# Reading a nanobody interface on a SmpA/OmlA domain

A lone tyrosine is the only aromatic residue in the site studied here, a surface of strands and loops on a SmpA/OmlA domain-containing lipoprotein from Magnetospirillum sp. 64-120. The binder was a 122-residue nanobody. All structures and binding outcomes below came from computer prediction, not from experiment.

Target: MDTPADSASPPTAPDAVKPPPPPRPATPVPARVDPARLQGISGEQAVAMLGRPQADEPQQLGRLWRWRKGACVLTLALYPEVQGGGLRVVASDFTGTSDPGACLGAMTRPGAGDGR

Starting nanobody: QVQLQESGGGLVQAGGSLRLSCAVSGSISDFNVLDWYRQAPGKQRELVASLALGRYTNYADSVKGRFTITRDNAKNTVYLQMNSLKPEDTAVYYCHAFYIRGGRVTDIYFYWGQGTQVTVSS

The predicted pose of the binder on its target:
Amino acid sequence: MDTPADSASPPTAPDAVKPPPPPRPATPVPARVDPARLQGISGEQAVAMLGRPQADEPQQLGRLWRWRKGACVLTLALYPEVQGGGLRVVASDFTGTSDPGACLGAMTRPGAGDGR
Amino acid sequence: QVQLQESGGGLVQAGGSLRLSCAVSGSISDFNVLDWYRQAPGKQRELVASLALGRYTNYADSVKGRFTITRDNAKNTVYLQMNSLKPEDTAVYYCHAFYIRGGRVTDIYFYWGQGTQVTVSS
Repeated sequence: MDTPADSASPPTAPDAVKPPPPPRPATPVPARVDPARLQGISGEQAVAMLGRPQADEPQQLGRLWRWRKGACVLTLALYPEVQGGGLRVVASDFTGTSDPGACLGAMTRPGAGDGR
Repeated sequence: QVQLQESGGGLVQAGGSLRLSCAVSGSISDFNVLDWYRQAPGKQRELVASLALGRYTNYADSVKGRFTITRDNAKNTVYLQMNSLKPEDTAVYYCHAFYIRGGRVTDIYFYWGQGTQVTVSS
């Protein structure tokens, strides 16, 4: 004559008395990428490295391109090349991070850092 | 305040040479881009020569091999050497520059000179 004192089907799993397993290895940390690699690259190389910018604004005769990953924002200033109608990165700026190399590494598309 | 002042324009016969100068009232080594533009009557202003990051040079196809952009940091001057001039090179030539203050791309300063006339007679 047992009264079911339990409220509904509780998780009756007795606690696993084992200590918690060791932490799983964290998701691999992206390798740092040296921000100096941005200096002087073309707009096409920037897209190949970082994907399409999430913002693209005119600035005088050039462009500002932005990417965000978490709190980190990368802004590139690009200026027209005379030949080919392309663009060249002439400045870069990171905000929202104390480690631009880690930020750039997290933004870089897989394989884009391949030295080829 | 940074100011750009062009000089060295004038009248020259086809096949001749001129050297344009652009004096910069600040330190020229701080500029991210130093350019020469030109504008012929009735045409849009066009980029002719560019010196980016102190080392990447680019030229319009119409002047490549004839024009050379250089700078002299000690004199705070950028030059455009123009050789083998053609009547089609007749235009007002403008110096242009910008720099990033404090490393922040949102703090960019752009400067234009007032222009110097180049007239190439046939």

Residues are numbered sequentially along each chain, without an antibody numbering scheme. That tyrosine is target Y79. Every mutation was made in the nanobody, on the best design so far.

## Design 1: L53G/N58S/F110N

In CDR2, L53 packed on target Q39 and V90, and N58 on V82; in CDR3, F110 lay against target Q59 and Q60. With the three mutations applied, predicted binding was reduced. No reliable pose emerged, and the variant was dropped. Shrinking two hydrophobic side chains may have cost packing, but no single mutation could be blamed.

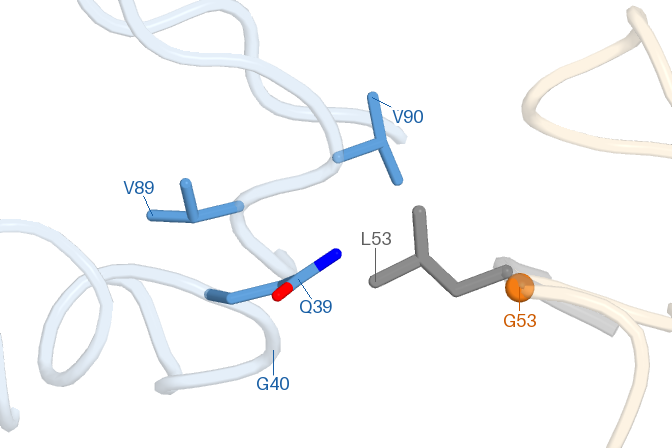
L53G near target Q39 and V90, with the variant laid onto the earlier pose, the old side chain gray, the new orange and target residues blue. In every panel, a dashed line is a polar contact in that particular model; some don't hold up in repeat predictions, and the text doesn't count them.

## Design 2: N32L/S50F/G103Y

N32 in CDR1 hydrogen-bonded to the backbone of target V90, while S50 in CDR2 grazed target V82 and G103 in CDR3 grazed S92 and D93. The modelled interface was worse than that of the starting design, which was retained. The variant could not be placed with confidence. Leucine cannot make a side-chain hydrogen bond, and the two new rings may have lacked room.

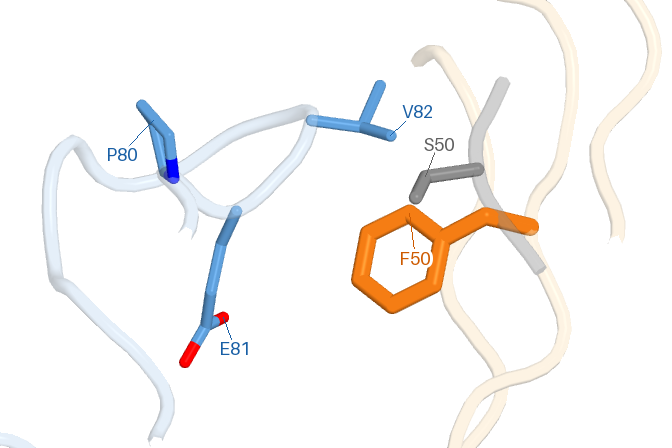
S50F beside target P80, E81 and V82.

## Design 3: L53R/Y56R/V105I

L53 touched target Q39 and V90, and its CDR2 neighbour Y56 rested on G40 and R88. V105 in CDR3 nestled among target L64, T75 and A91 to D93. Of the two designs, the better predicted binder was the starting one, which stayed. The variant had no dependable pose. Arginines near target R88 might be repelled, though their effect was not separated from that of V105I.

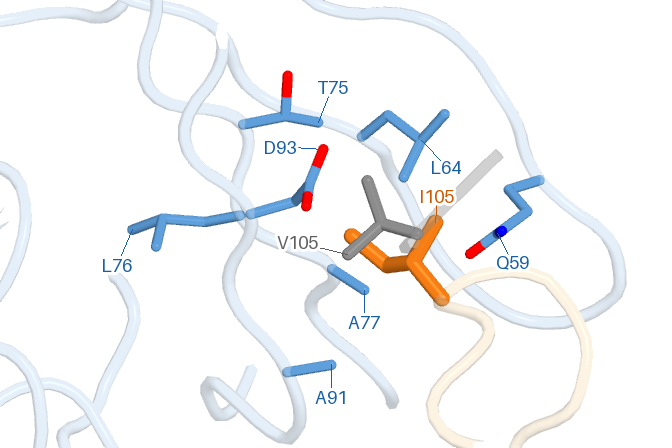
V105I among target L64, T75, A77, A91 and D93.

## Design 4: Y59M

Y59 in CDR2 only brushed target V82. The variant was predicted to bind about as well and was not kept. Methionine made the same marginal contact, suggesting that this position contributed little.

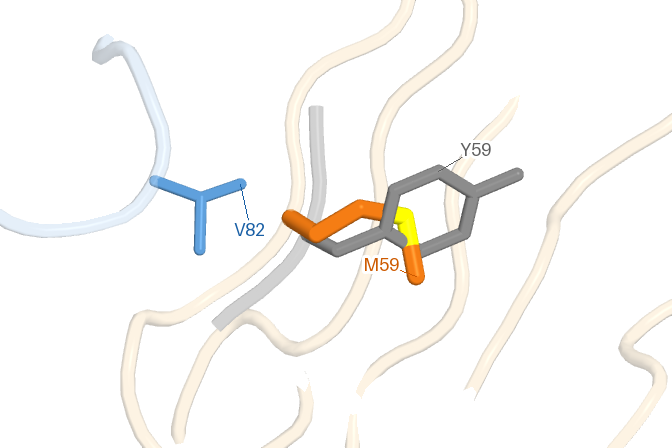
Y59M near target V82.

## Design 5: A52I/N58S

In CDR2, A52 hardly reached target V90, and N58 packed on V82. With both mutations applied, predicted binding was maintained, so the starting design stood. I52 reached target Y79 and R88, while S58 touched E81 and V82 and hydrogen-bonded to the V82 backbone. These added contacts brought no evident gain.

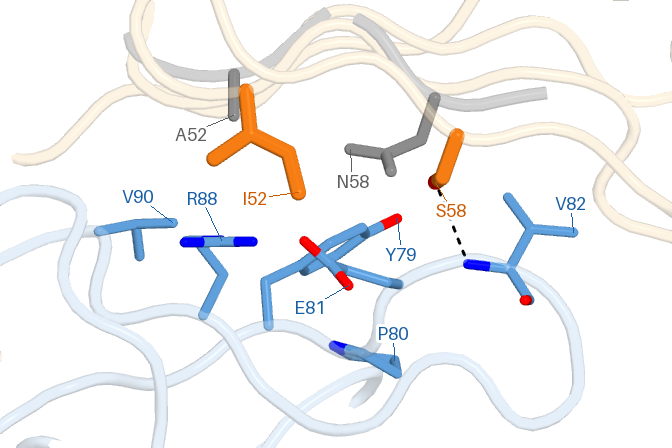
A52I/N58S with target Y79, E81, V82, R88 and V90.

## Design 6: R104K

R104 in CDR3 formed a salt bridge with target D93. The computed interface was about as good as before, and arginine was retained. Lysine kept the charge but scarcely touched D93, so the bridge was probably dispensable.

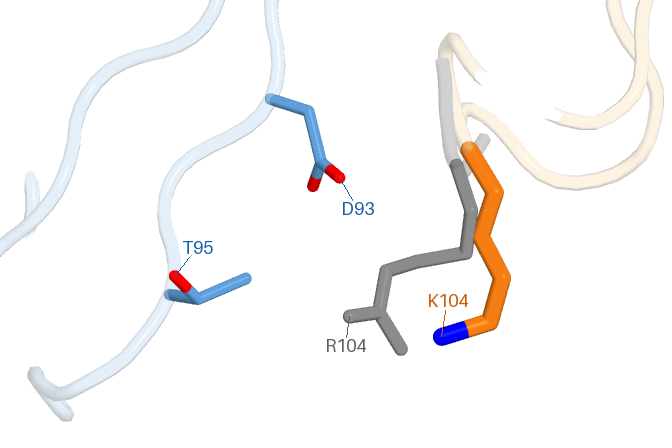
R104K near target D93 and T95.

## Design 7: F98A

F98 in CDR3 packed on target Y79 and V90. Of the two, the starting design was expected to bind better, and it stayed. No confident placement was found for the variant. A methyl group was probably too small to cover this hydrophobic patch.

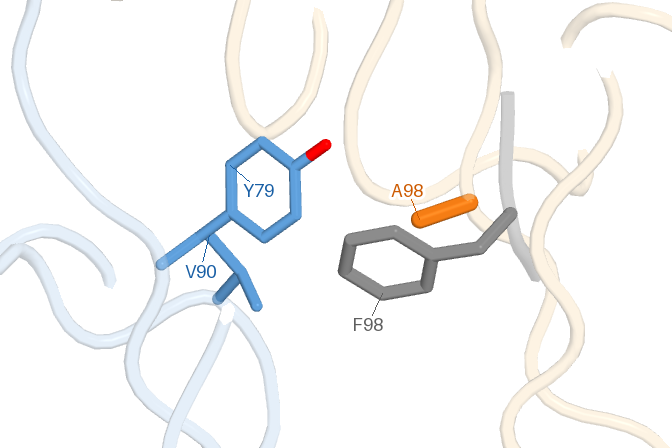
F98A opposite target Y79 and V90.

## Design 8: Y56F/F98L/F110Q

Y56 lay on target G40 and R88, F98 on Y79 and V90, and F110 on Q59 and Q60. This variant was predicted to bind better and became the best design so far.

F56 kept both contacts without the hydroxyl, and L98 still covered target Y79. Q110 hydrogen-bonded to target Q60 and packed on L61, while framework D61 gained packing on target Q83. An amide plausibly suited the glutamine-rich edge, but the credit belonged to the three mutations together.

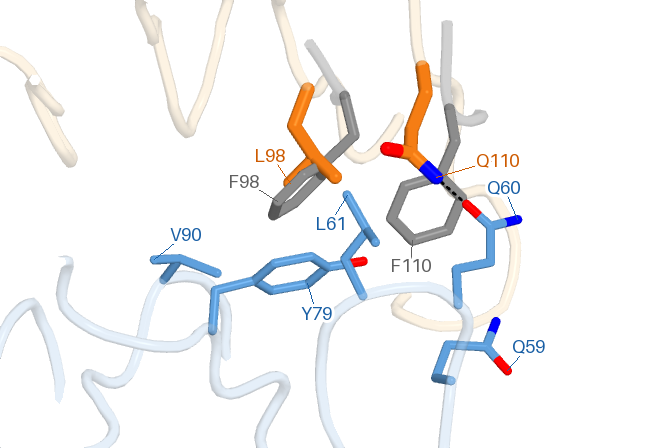
F98L and F110Q with target Q59, Q60, L61, Y79 and V90.

## Design 9: F56H

F56 packed on target G40 and R88. With F56H applied, predicted binding fell, and phenylalanine stayed. Histidine touched only R88, and nanobody D61 lost its packing on target Q83. The smaller, more polar ring apparently covered this surface less well.

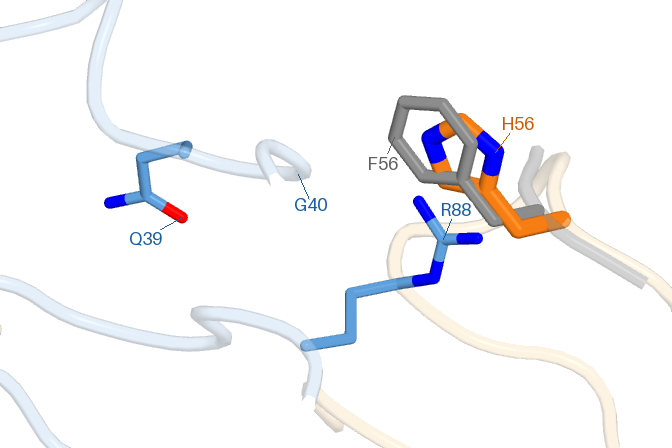
F56H beside target Q39, G40 and R88.

## Design 10: N58Y

In the best design so far, N58 touched target E81 and V82 and hydrogen-bonded to the V82 backbone. The modelled interface for N58Y was far worse, and the mutation was discarded. No trustworthy pose remained. Tyrosine was probably too bulky for a position so close to the target backbone.

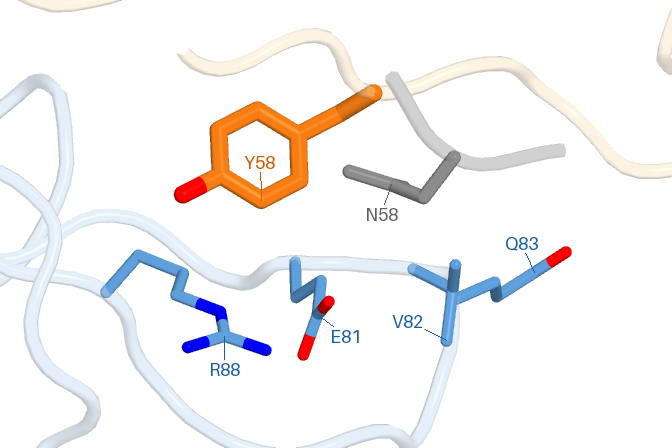
N58Y near target E81, V82, Q83 and R88.

## Design 11: N58S/T106R

N58 held the backbone of target V82, whereas T106 in CDR3 had no steady partner. Of the two designs, the better predicted binder was the variant, and both mutations were carried forward.

S58 preserved the backbone hydrogen bond. R106 formed a salt bridge with target E57, packed on L64 and made a backbone hydrogen bond to Q59, although it came near the like-charged R66. Nanobody I108 gained target Q60, while D61 lost its packing on Q83. The arginine's reach offered a likely explanation, though this pair did not isolate it.

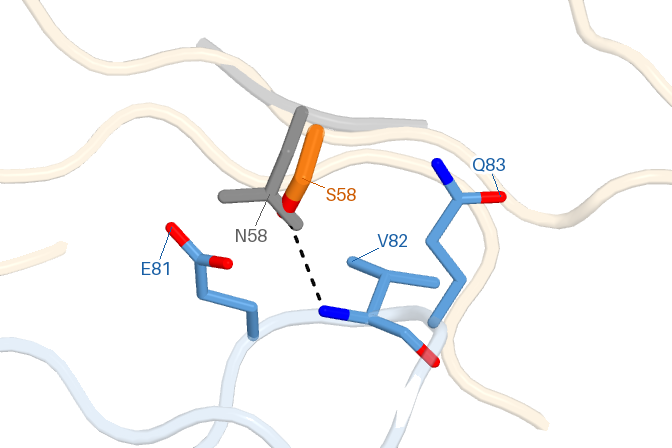
N58S beside target E81, V82 and Q83.

## Design 12: A52L

A52 made only glancing contact with target R88 and V90. The A52L variant was predicted to bind better and was adopted. Leucine packed on both residues, presumably filling a gap, although three contacts made by nanobody V33, R106 and I108 lapsed. Isoleucine had brought no gain in design 5, so shape may have mattered, but the other residues differed too.

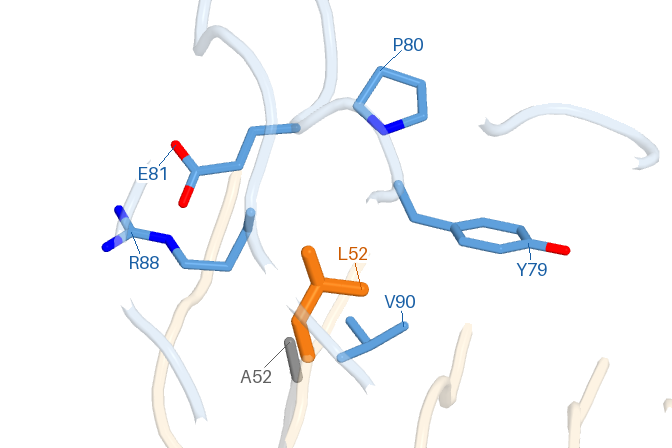
A52L among target Y79, R88 and V90.

## Design 13: G103Y

G103 lay just within reach of target S92 and D93. With G103Y applied, predicted binding was greatly reduced, and glycine stayed. Tyrosine did pack on D93, so the contacts did not explain the loss. CDR3 may have needed glycine's flexibility or small size here.

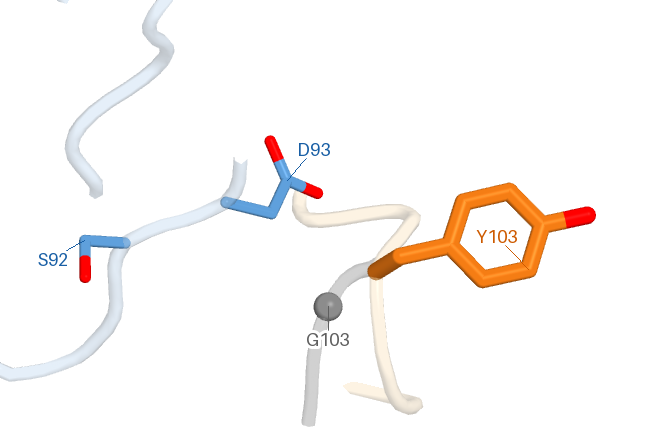
G103Y next to target S92 and D93.

## Design 14: V105K/R106S

V105 packed on target L64, T75, A77 and A91 to D93, with backbone hydrogen bonds to Q59 and D93. R106 paired with target E57 and touched L64. The computed interface was about equal to that of the best design so far, which was retained.

K105 lay against target E57 and Q59, and S106 had no steady contact. Nanobody G103 gained backbone hydrogen bonds to target R66 and D93, and V33 regained V90. The loop seemingly compensated by rearranging, with lysine supplying a positive charge near E57.

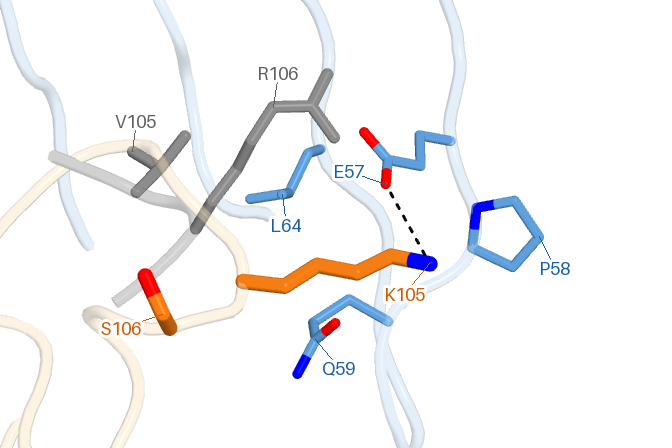
V105K/R106S near target E57, Q59 and L64, with the old binder laid onto the new pose.

## Design 15: R106S

R106 bridged to target E57 and packed on L64, close to R66. Of the two, the best design so far was the better predicted binder, so arginine stayed. Serine made no lasting contact, and nanobody V105 lost target S92, though Q110 gained L61. Without the lysine of design 14, presumably nothing replaced the charge facing E57.

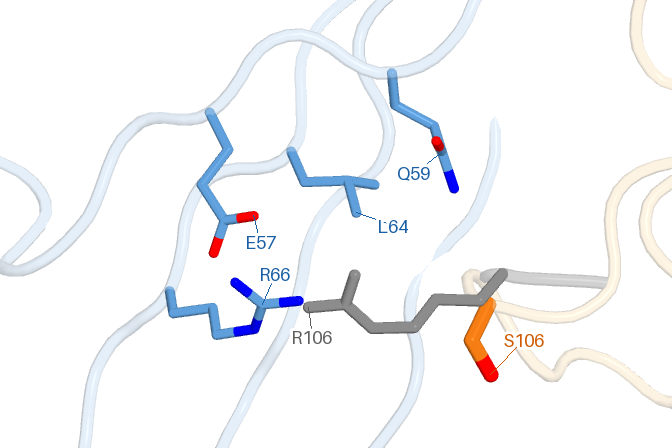
R106S with target E57, Q59, L64 and R66.

## Design 16: Q110H

By this stage, Q110 only skimmed target Q60. The Q110H variant was predicted to bind worse and was set aside. Histidine hydrogen-bonded to Q60 and packed on Q60 and L61, and nanobody Y37 and H96 gained contacts. However, L52 lost target V90, and V105 lost A77 and its bond to Q59. The local gain may have shifted the binder away from more valuable contacts.

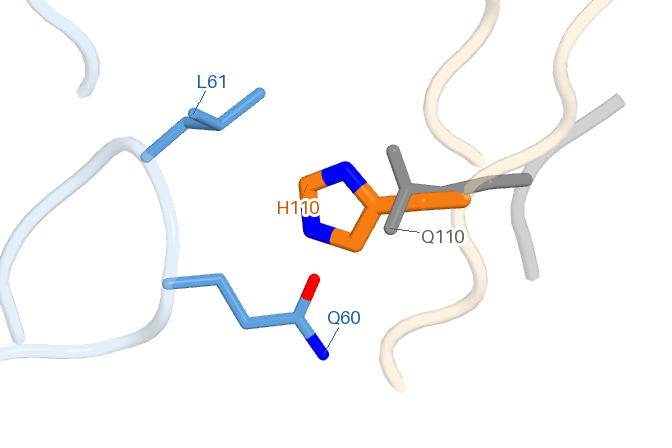
Q110H beside target Q60 and L61.

## Design 17: T57A

T57 in CDR2 had no steady target contact. With T57A applied, predicted binding was enhanced, and the mutation was kept. Alanine had no steady contact either, but nanobody I108 and Q110 gained packing on target Q60. The effect was presumably indirect, and the contacts did not reveal its cause.

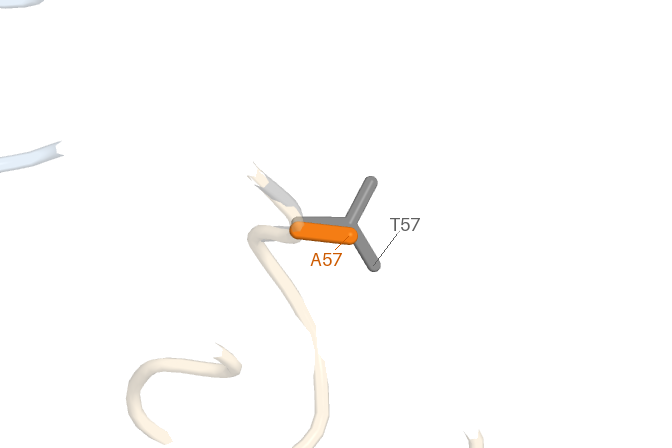
T57A, with no target residue close enough to be drawn.

## What the target favors

Design 17 was the best overall, carrying A52L/Y56F/T57A/N58S/F98L/T106R/F110Q. It had a confidently modelled interface and was predicted to bind far better than the start.

Final nanobody: QVQLQESGGGLVQAGGSLRLSCAVSGSISDFNVLDWYRQAPGKQRELVASLLLGRFASYADSVKGRFTITRDNAKNTVYLQMNSLKPEDTAVYYCHALYIRGGRVRDIYQYWGQGTQVTVSS

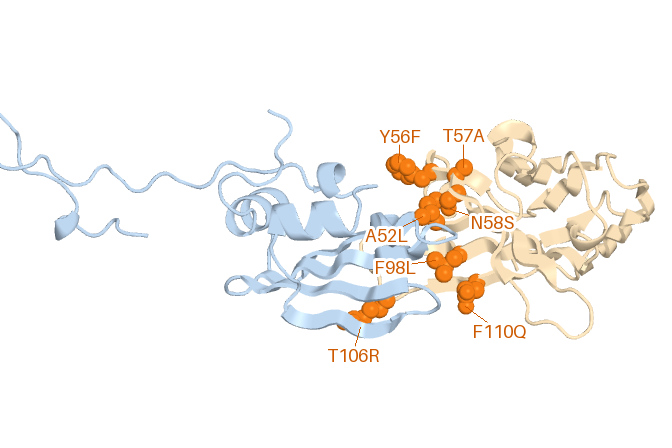
The final complex, with the target pale blue, the binder pale orange and side chains that differ from the start as orange spheres.

The predictions favored hydrophobic cover over target Y79, R88 and V90, supplied by nanobody V33, L52, L53, F56 and L98, with N32 bonding to the V90 backbone. Position 58 suited a small polar residue able to reach the backbone of target V82. In CDR3, V105 lay among target L64, T75, A77 and A91 to D93, R106 placed a positive charge by E57, and Q110 offered an amide to Q60.

The predictions disfavored tyrosine at nanobody positions 58 and 103, alanine at 98, histidine at 56 and 110, and removal of the charge facing target E57 without a replacement. Extra contacts alone were a poor guide, since they sometimes came at the expense of packing elsewhere.